# Shaping a nanobody against the strands and loops of 5-hydroxyisourate hydrolase

The surface that this nanobody covered on 5-hydroxyisourate hydrolase was a patch of beta strands bordered by loops. It offered exposed leucines, an isoleucine and a tyrosine for hydrophobic packing, along with histidines and a mix of acidic and basic side chains.

Target sequence: MAESRISTHVLDIAQGRPAQGMPITLEGQGLAGIWTVLGKSRTDMDGRSDDLYPANLRLQAGIYRLTFEVSTYFRSQNVTTFYPEVVVLFSLRDVTQPYHIPLLLSPFGYSTYRGS

Starting nanobody: QVQLQESGGGLVQAGGSLRLSCAASGRTISNYLMGWYRQAPGKEREFVATILSPANIHYADSVKGRFTISRDNAKNTVYLQMNSLKPEDTAVYYCAAIDLRGRYDRGGGGSAEFYWGQGTQVTVSS

The two are predicted to dock like this:
């Protein structure tokens, strides 16, 4: 499968493993601030989601958000977390390249940054 | 593939100090999230510390104020300075290199997401 134009990678830092099976939603913001779902996925065995951005759409400049259903993942691990979900809001300007946005995740903290 | 080898473990009295080193080979560590984990007998592996850059360092609550992670990219080495050691710090300590690259930067194929050393034993006697 070709890599999605927007991709993510979730790493369970507390357990030292990829976070497999985490539900993720990607949304784009349109006119009047209305959010449109662009894709939904679950992270694979490597903690990656490469199928979030629709294959038939060109990447467009604008505002996006990724929603990570963190509590669903940690509950399956029998672990209590501070976060019901984590939402990462970001803005894309250069649409000539794909974007990779990792989440470094612990039950009571997280970090994110632009990977590529 | 990055390969990791820990050193500096040993037996130490409670209240003492040790410095662990993790020498990396095969690839430079400059683009990896580097970390230390530990595993005591009969327990699951436990997070100790990670470092991406001087501004991005994280510690487990149980070690904050006592342990310091650092990296020297020129020497391709990560360190864990452990002060005020307690018997509950007794464990095998593992170095980790965590691959944060997107698939384009990795050439489209994945190997492991976490790379692990073989571990070094730390024993803290009371």
């Amino acid at each position: 499968m070709a890599e999605s134009r927007i991709s993510t990678h979730v790493l369970d830092i507390a357990q030292g493993r990829p976070a497999q099976g985490m539900p993720i939603t990607l949304e784009g913001q349109g006119l009047a601030g209305i959010w449109t779902v662009l894709g939904k996925s679950r992270t694979d065995m490597d903690g990656r989601s490469d199928d979030l951005y629709p294959a038939n759409l060109r990447l467009q400049a604008g505002i996006y958000r990724l929603t990570f259903e963190v509590s669903t993942y940690f509950r399956s691990q029998n672990v209590t977390t501070f976060y019901p979900e984590v939402v990462v809001l970001f803005s894309l300007r250069d649409v000539t390249q794909p974007y990779h946005i990792p989440l470094l995740l612990s039950p009571f903290g997280y970090s994110t940054y632009r990977g590529s | 593939q990055v390969q990791l080898q820990e050193s500096g473990g040993g037996l130490v009295q409670a209240g003492g100090s040790l410095r662990l080193s993790c020498a990396a080979s095969g690839r430079t560590i400059s683009n990896y999230l580097m970390g230390w984990y530990r595993q005591a007998p009969g327990k699951e592996r436990e997070f100790v510390a990670t470092i991406l850059s001087p501004a991005n360092i994280h510690y487990a609550d149980s070690v904050k104020g006592r342990f310091t992670i650092s990296r020297d990219n020129a020497k391709n080495t990560v360190y864990l300075q452990m002060n005020s050691l307690k018997p509950e710090d007794t464990a095998v300590y593992y170095c980790a290199a965590i691959d944060l690259r997107g698939r384009y930067d990795r050439g489209g194929g994945g190997s492991a997401e976490f790379y692990w050393g073989q571990g070094t034993q730390v024993t803290v006697s009371s």

All structures and effects described here came from computational prediction, and none was confirmed by experiment. Numbering runs sequentially along each chain and follows no antibody scheme. Target residues are always labelled as such, and all others belong to the binder. Each step was built on and compared with the incumbent, the best design up to that point.

## CDR1 and CDR3 against the target's strands

Step 1, L33F/I98R, was predicted to be strongly deleterious. In the starting design, L33 in CDR1 rested on target L104 and I98 in CDR3 on target L11. The variant could not be placed reliably, so its contacts were unknown. A larger ring may have crowded one leucine, or arginine may have brought an unpaired charge against the other.

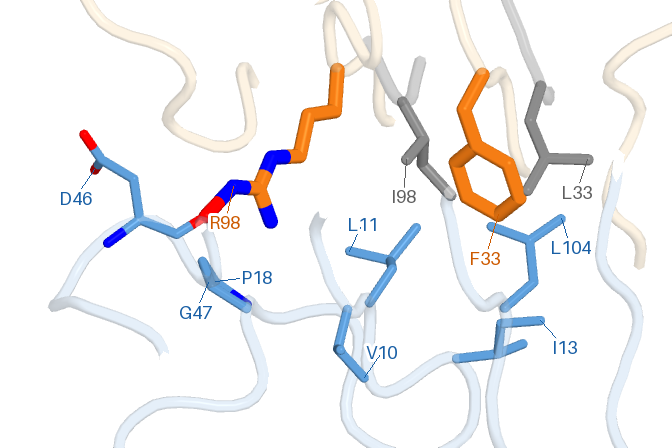
L33F/I98R is shown near target L11, I13 and L104, with old side chains in gray, new ones in orange and target residues in blue. Only one of the repeated predictions is pictured each time, with dashes for its possible hydrogen bonds; the description keeps to bonds found in a majority of the models.

D99I/L100N, in step 2, also had a strongly deleterious predicted effect. D99 had only grazed target H9, L11 and R48, while L100 lay against target Y113. No dependable binding mode remained. Asparagine may have been a poor partner for the tyrosine ring, or the aspartate may have helped to shape CDR3.

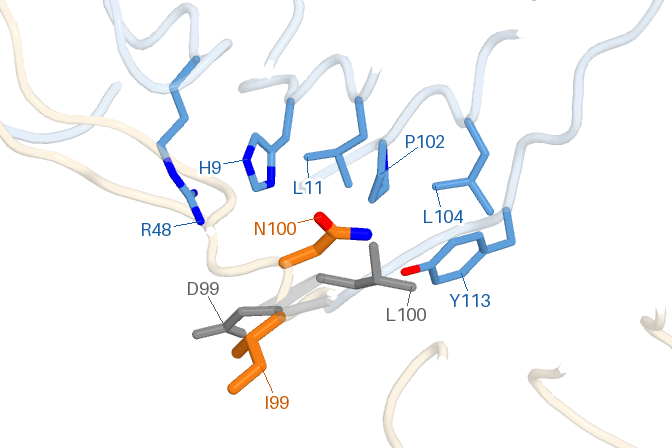
D99I/L100N is laid onto the earlier design's pose, beside target H9, L11, R48 and Y113.

Step 3 made R103Y/Y104G, and the prediction was strongly deleterious. R103 had formed salt bridges with target D44 and D50, despite lying near the positive target R48, and Y104 had touched target E3 and P98. The pair removed that charge and put a flexible glycine next to it. Either could explain why the complex became uncertain.

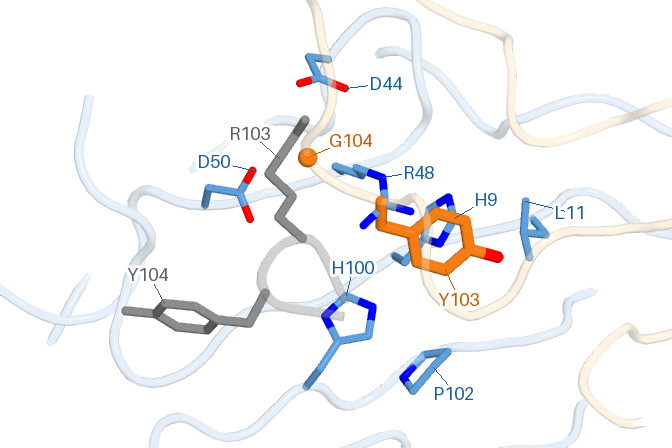
R103Y/Y104G is overlaid on the earlier pose, with target D44, R48, D50 and H100.

In step 4, D105L/R106E was predicted to be strongly deleterious, leaving no trustworthy arrangement of the two chains. D105 had just brushed target S116, and R106 had sat close to the like charge of target R48. Reversing that charge might have been expected to help, so the contacts did not explain the result.

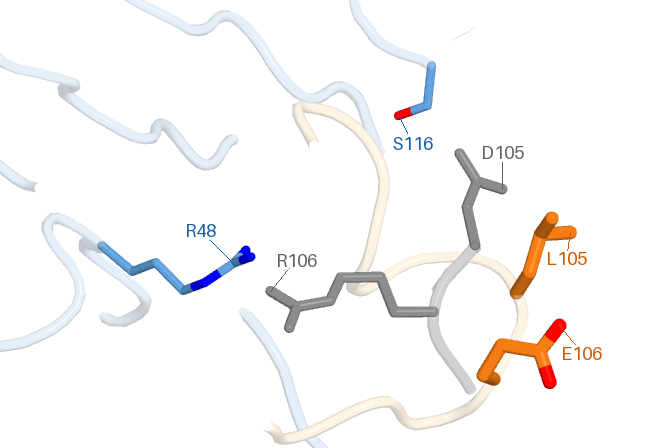
D105L/R106E is shown with target R48 and S116.

The prediction for step 5, L100P/R103G, was again strongly deleterious. The side chains that had met target Y113, D44 and D50 were gone, and the binder had no well-defined placement. Proline restricts a backbone while glycine loosens it, so a distorted CDR3 was also plausible. The starting design remained the incumbent.

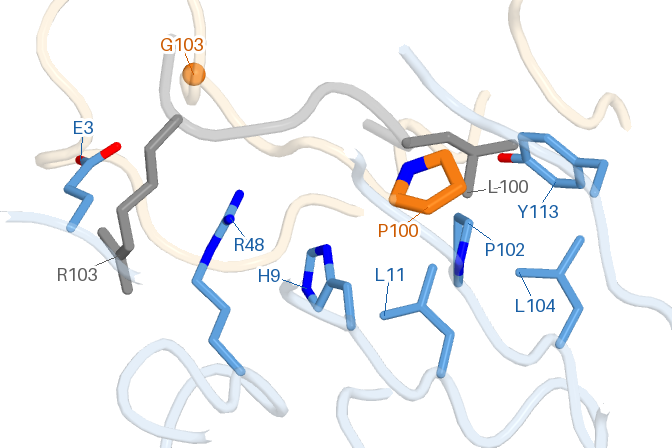
L100P/R103G is shown among target H9, L11, R48 and Y113.

Step 6 introduced I98V/G102P, which was predicted to be beneficial. The smaller V98 kept the contact with target L11. G102 had hardly reached target R48 and H100, whereas P102 settled against that histidine, perhaps steadying the loop as well. Elsewhere, N56 gained a hydrogen bond to target S111, and R103 lost its packing against target D50. Both changes were carried forward.

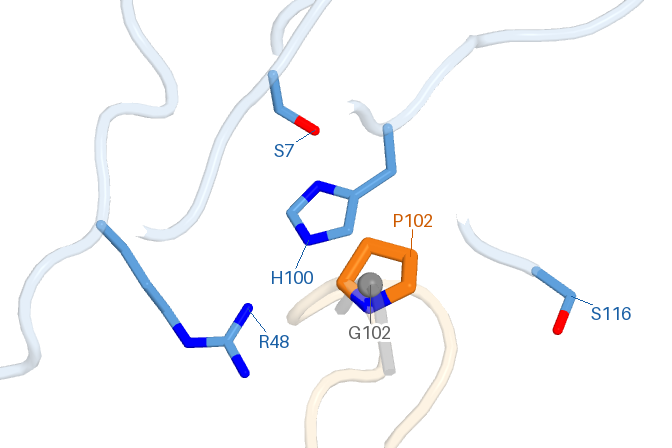
G102P is shown with target S7, R48, H100 and S116.

## CDR2 and CDR3 around target Y113

N56Q/L100W, step 7, was predicted to be deleterious and was dropped. The longer Q56 lost the hydrogen bond to target S111 and only skimmed that area. L100 had contacted target H9, L11 and Y113, but W100 kept just the tyrosine contact and the backbone hydrogen bond to target H100. One or both larger side chains probably fitted less well.

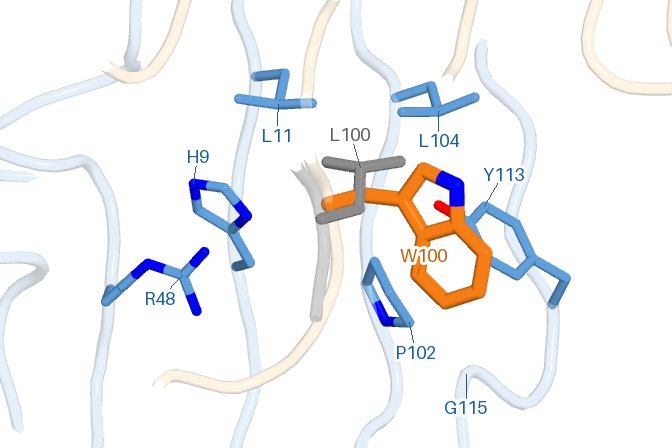
L100W is shown beside target H9, L11, L104 and Y113.

Step 8, N56I/A112S, gave a beneficial prediction and became the incumbent. Position 56 traded its hydrogen bond to target S111 for packing against target Y113, a natural partner for isoleucine, and H58 took over bonding to the serine. A112 had lightly touched target H9, P18, D46 and R48, while S112 made no lasting contact. The new interactions lay in CDR2, although neither change was tested alone.

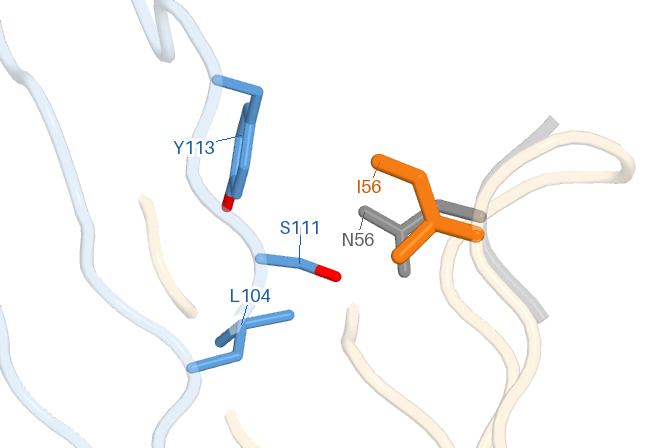
N56I is shown with target L104, S111 and Y113.

For step 9, L100T/E113L, the predicted effect was neutral, and the incumbent stayed. T100 retained the backbone hydrogen bond to target H100 but gave up leucine's packing against target H9, L11, L104 and Y113. Replacing E113 removed a salt bridge with target R48 and a contact with target P18, but also a likely repulsion from target D46. S112 now touched that aspartate and hydrogen-bonded to the arginine, so gains and losses may have cancelled.

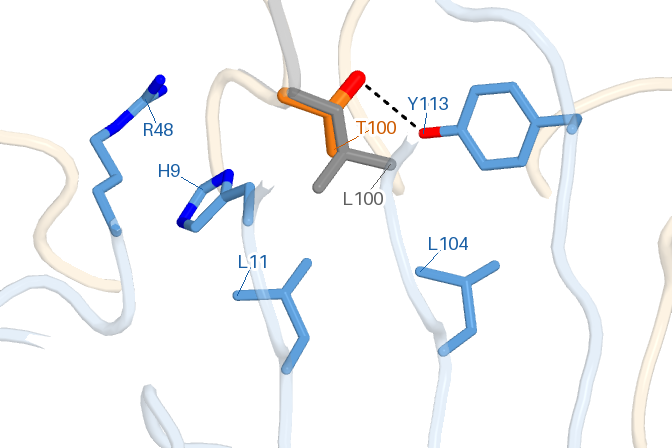
L100T is shown among target H9, L11, L104 and Y113.

## CDR3 near the target's chain ends

Step 10 combined L100V/P102R and was predicted to be beneficial. V100 made only glancing contacts where leucine had packed closely, and Y104 lost its contact with target P98. R102, however, kept proline's contact with target H100, reached target P98 and S116, and formed a salt bridge with target E3. Its backbone also hydrogen-bonded to that of target S116. The reach and charge of arginine plausibly outweighed the losses, although it was not tested separately. Both changes entered the incumbent.

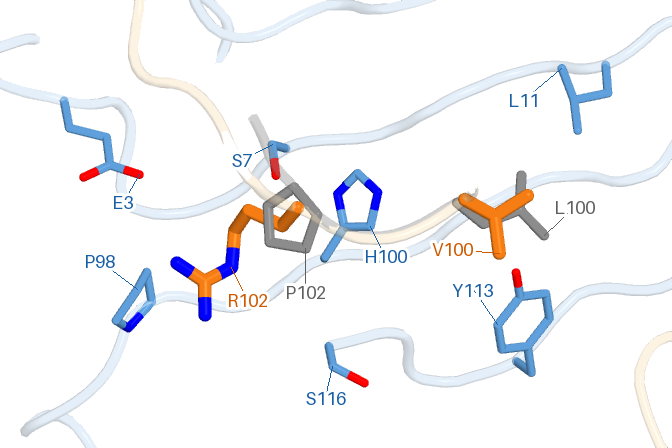
L100V/P102R is shown with target E3, P98, H100, Y113 and S116.

Y104K/R106N came out neutral in the prediction for step 11 and was not kept. Tyrosine and lysine alike only grazed target E3, and N106 lost the faint contact that arginine had made with target A2. D105 came near the like charge of target E3 with no evident net cost. In this background, positions 104 and 106 appeared peripheral.

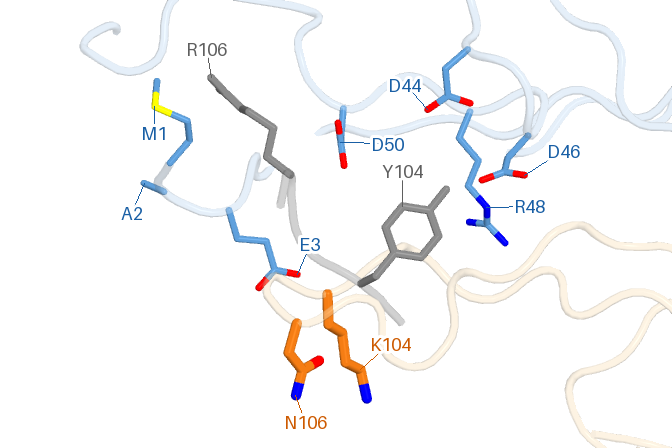
Y104K/R106N is shown near target A2, E3, D44 and D50.

## Around target L11, P18 and R48

Step 12, L33Y/F114E, was predicted to be strongly deleterious. L33 had leaned on target L104, and F114 had covered target L11, G16, R17 and P18. The variant yielded no credible complex. Glutamate would be a poor substitute for a ring on that largely nonpolar surface, and tyrosine may have been too bulky at 33. As in step 1, an aromatic residue at 33 arrived with a new charge elsewhere, so the causes could not be separated.

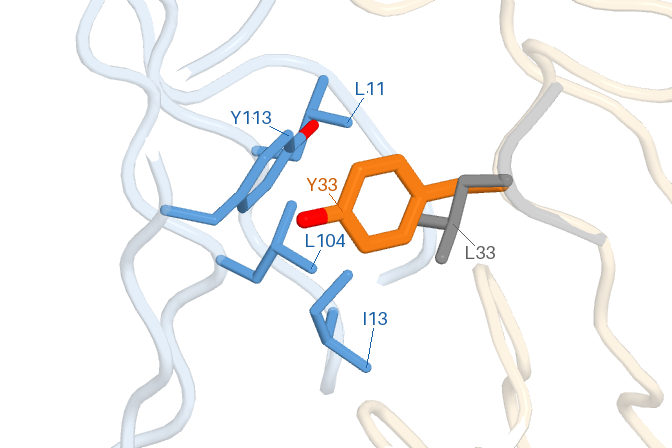
L33Y is laid onto the earlier design's pose, next to target L11, I13, L104 and Y113.

In step 13, V98I/S112A restored two starting residues and was predicted to be neutral. Isoleucine met target L11 just as valine had, and A112 brushed target P18 and D46 where serine had no stable contact. Both positions seemed to tolerate these conservative swaps. The incumbent kept V98 and S112.

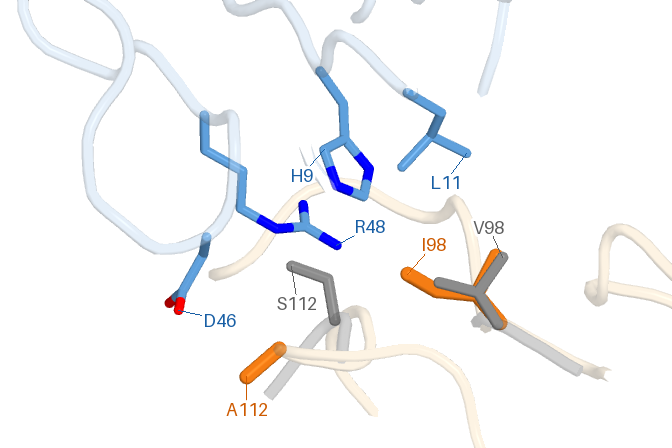
V98I/S112A is shown with target H9, L11, D46 and R48.

A deleterious effect was predicted for R106V/S112Y in step 14. V106 lost a marginal contact with target A2. Unlike serine, Y112 engaged target H9, D46 and R48, with a hydrogen bond to the histidine and a backbone hydrogen bond to the aspartate. H58 also reached target I13. However, D99 and R101 lost their backbone hydrogen bonds to target R48, and R102 no longer packed against target S116. The tyrosine may have made its contacts at the expense of the rest of CDR3.

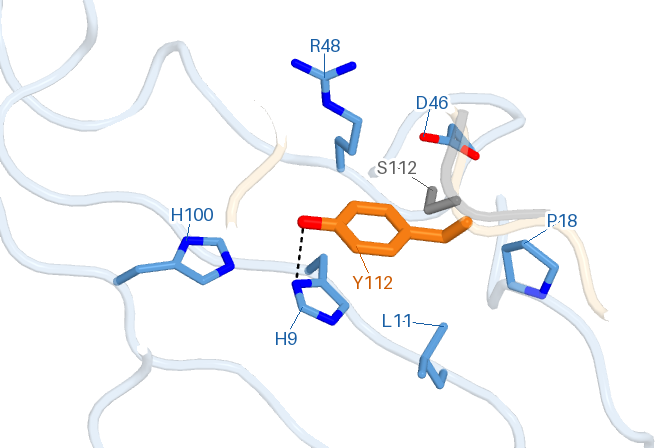
S112Y is shown beside target H9, P18, D46 and R48.

## Across the CDR2 and CDR3 footprint

Step 15 made T50Y/R102L, which was predicted to be strongly deleterious. Y50 kept threonine's contact with target I13, added target L104 and hydrogen-bonded to target S111, while H58 lost its own bond to that serine. L102 still lay against target H100 and S116, but lacked the salt bridge, the target P98 contact and the backbone bond seen with arginine. F47 also left target A14, and R101 lost its bond to target R48. Bulk at 50, lost charge at 102, or both may have shifted the binder.

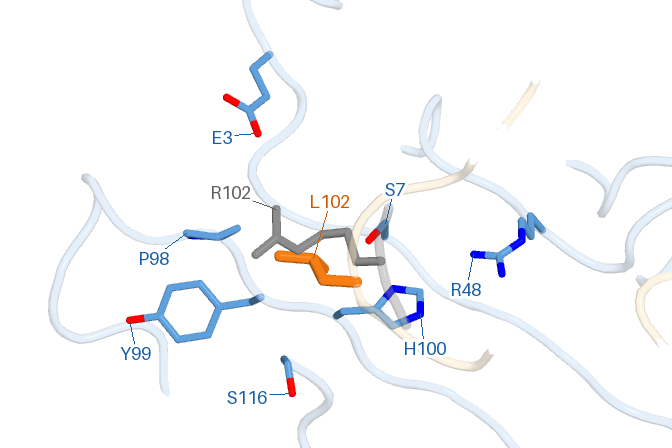
R102L is shown with target E3, P98, H100 and S116.

With H58N/S112Y in step 16, the prediction was strongly deleterious. N58 preserved the hydrogen bond to target S111, and Y112 made the same contacts as in step 14. D99 and R101 again lost their backbone bonds to target R48, and this time the salt bridge from R102 to target E3 went too. V100 gained packing and a backbone bond with target Y113, and R101 a backbone bond with target S116, which suggested a displaced loop.

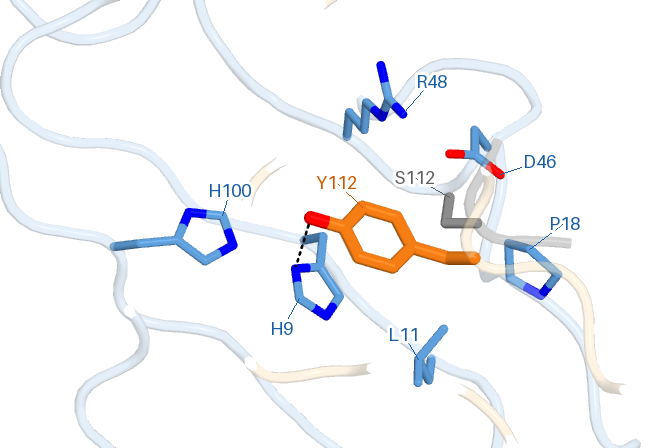
S112Y is shown among target H9, L11, D46, R48 and H100.

L52I/R101Y, step 17, was likewise predicted to be strongly deleterious. I52 kept leucine's contact with target Y113 and added target L104. Y101 and V100 also gathered on that tyrosine, while I56 lost it. Position 101 now made backbone hydrogen bonds to target S116 instead of target R48, and R103 touched target H100. D99 lost its bond to target R48 and R102 its salt bridge, so CDR3 seemed to have shifted much as in step 16.

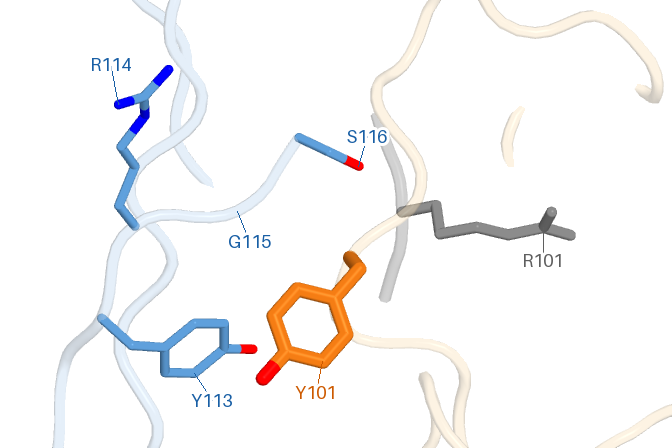
R101Y is shown along target Y113, R114, G115 and S116.

Step 18, S112A/F114W, was predicted to be deleterious. A112 lightly touched target H9 and D46, and H58 gained a contact with target I13. W114 covered target L11, G16, R17 and P18, just as phenylalanine had, so the contacts offered no clear explanation. Since alanine at 112 had been tolerated in step 13, a poorer fit of the larger ring was a reasonable but unisolated possibility.

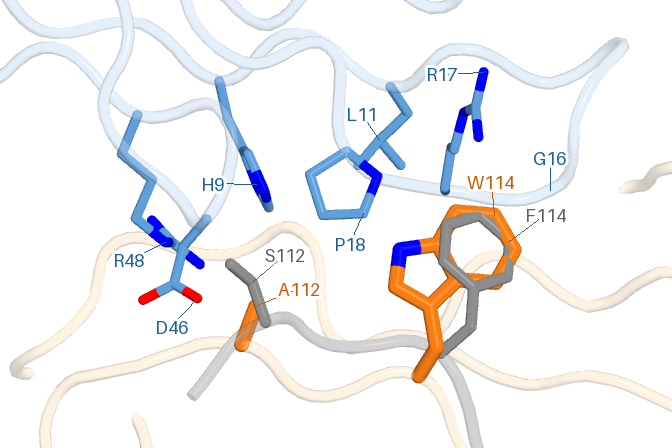
S112A/F114W is shown with target L11, G16, R17, P18 and D46.

## What this surface asked of a binder

The best design overall was the incumbent from step 10, which carried N56I/I98V/L100V/G102R/A112S relative to the start. Together these changes were predicted to be strongly beneficial, and the interface was modelled with confidence.

Final nanobody: QVQLQESGGGLVQAGGSLRLSCAASGRTISNYLMGWYRQAPGKEREFVATILSPAIIHYADSVKGRFTISRDNAKNTVYLQMNSLKPEDTAVYYCAAVDVRRRYDRGGGGSSEFYWGQGTQVTVSS

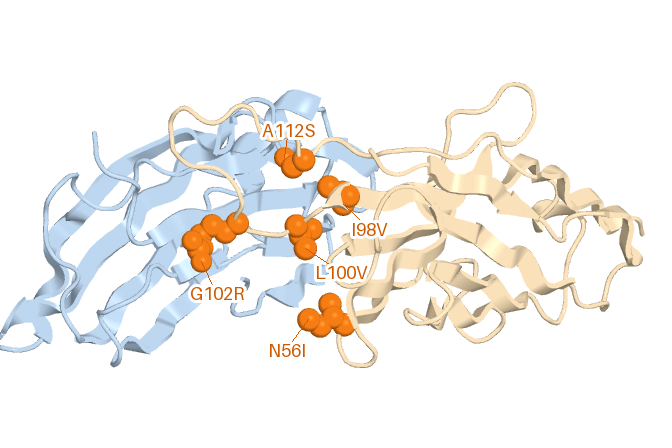
The whole final complex is shown with the target in pale blue, the binder in pale orange and the side chains that differ from the start as orange spheres.

The predictions favored moderately sized hydrophobic residues over the target's strands: leucine at 33 on target L104, valine or isoleucine at 98 on target L11, and L52 and I56 on target Y113. Phenylalanine suited position 114, over target L11 and G16 to P18. Y37, F47, T50 and W116 covered target I13 to G16, with Y37 hydrogen-bonding to the backbone of target I13, although these three aromatic framework residues were never varied.

Among polar interactions, the predictions favored arginine at 102, reaching target E3 across target H100, and a hydrogen bond from 58 to target S111. They also favored a CDR3 shape that presented the backbones of D99 and R101 to target R48. Position 112 was best left small, while 100 accommodated leucine, valine or threonine.

The changes to avoid, each seen only as part of a pair, were charges at 98 or 114, tryptophan at 100 or 114, leucine at 102, and aromatic residues at 33, 50, 101 or 112. Drastic substitutions at 99, 100 and 103 to 106 also fared badly in the starting design. Above all, the predictions favored keeping the links to target R48 and E3 over adding contacts elsewhere at their expense.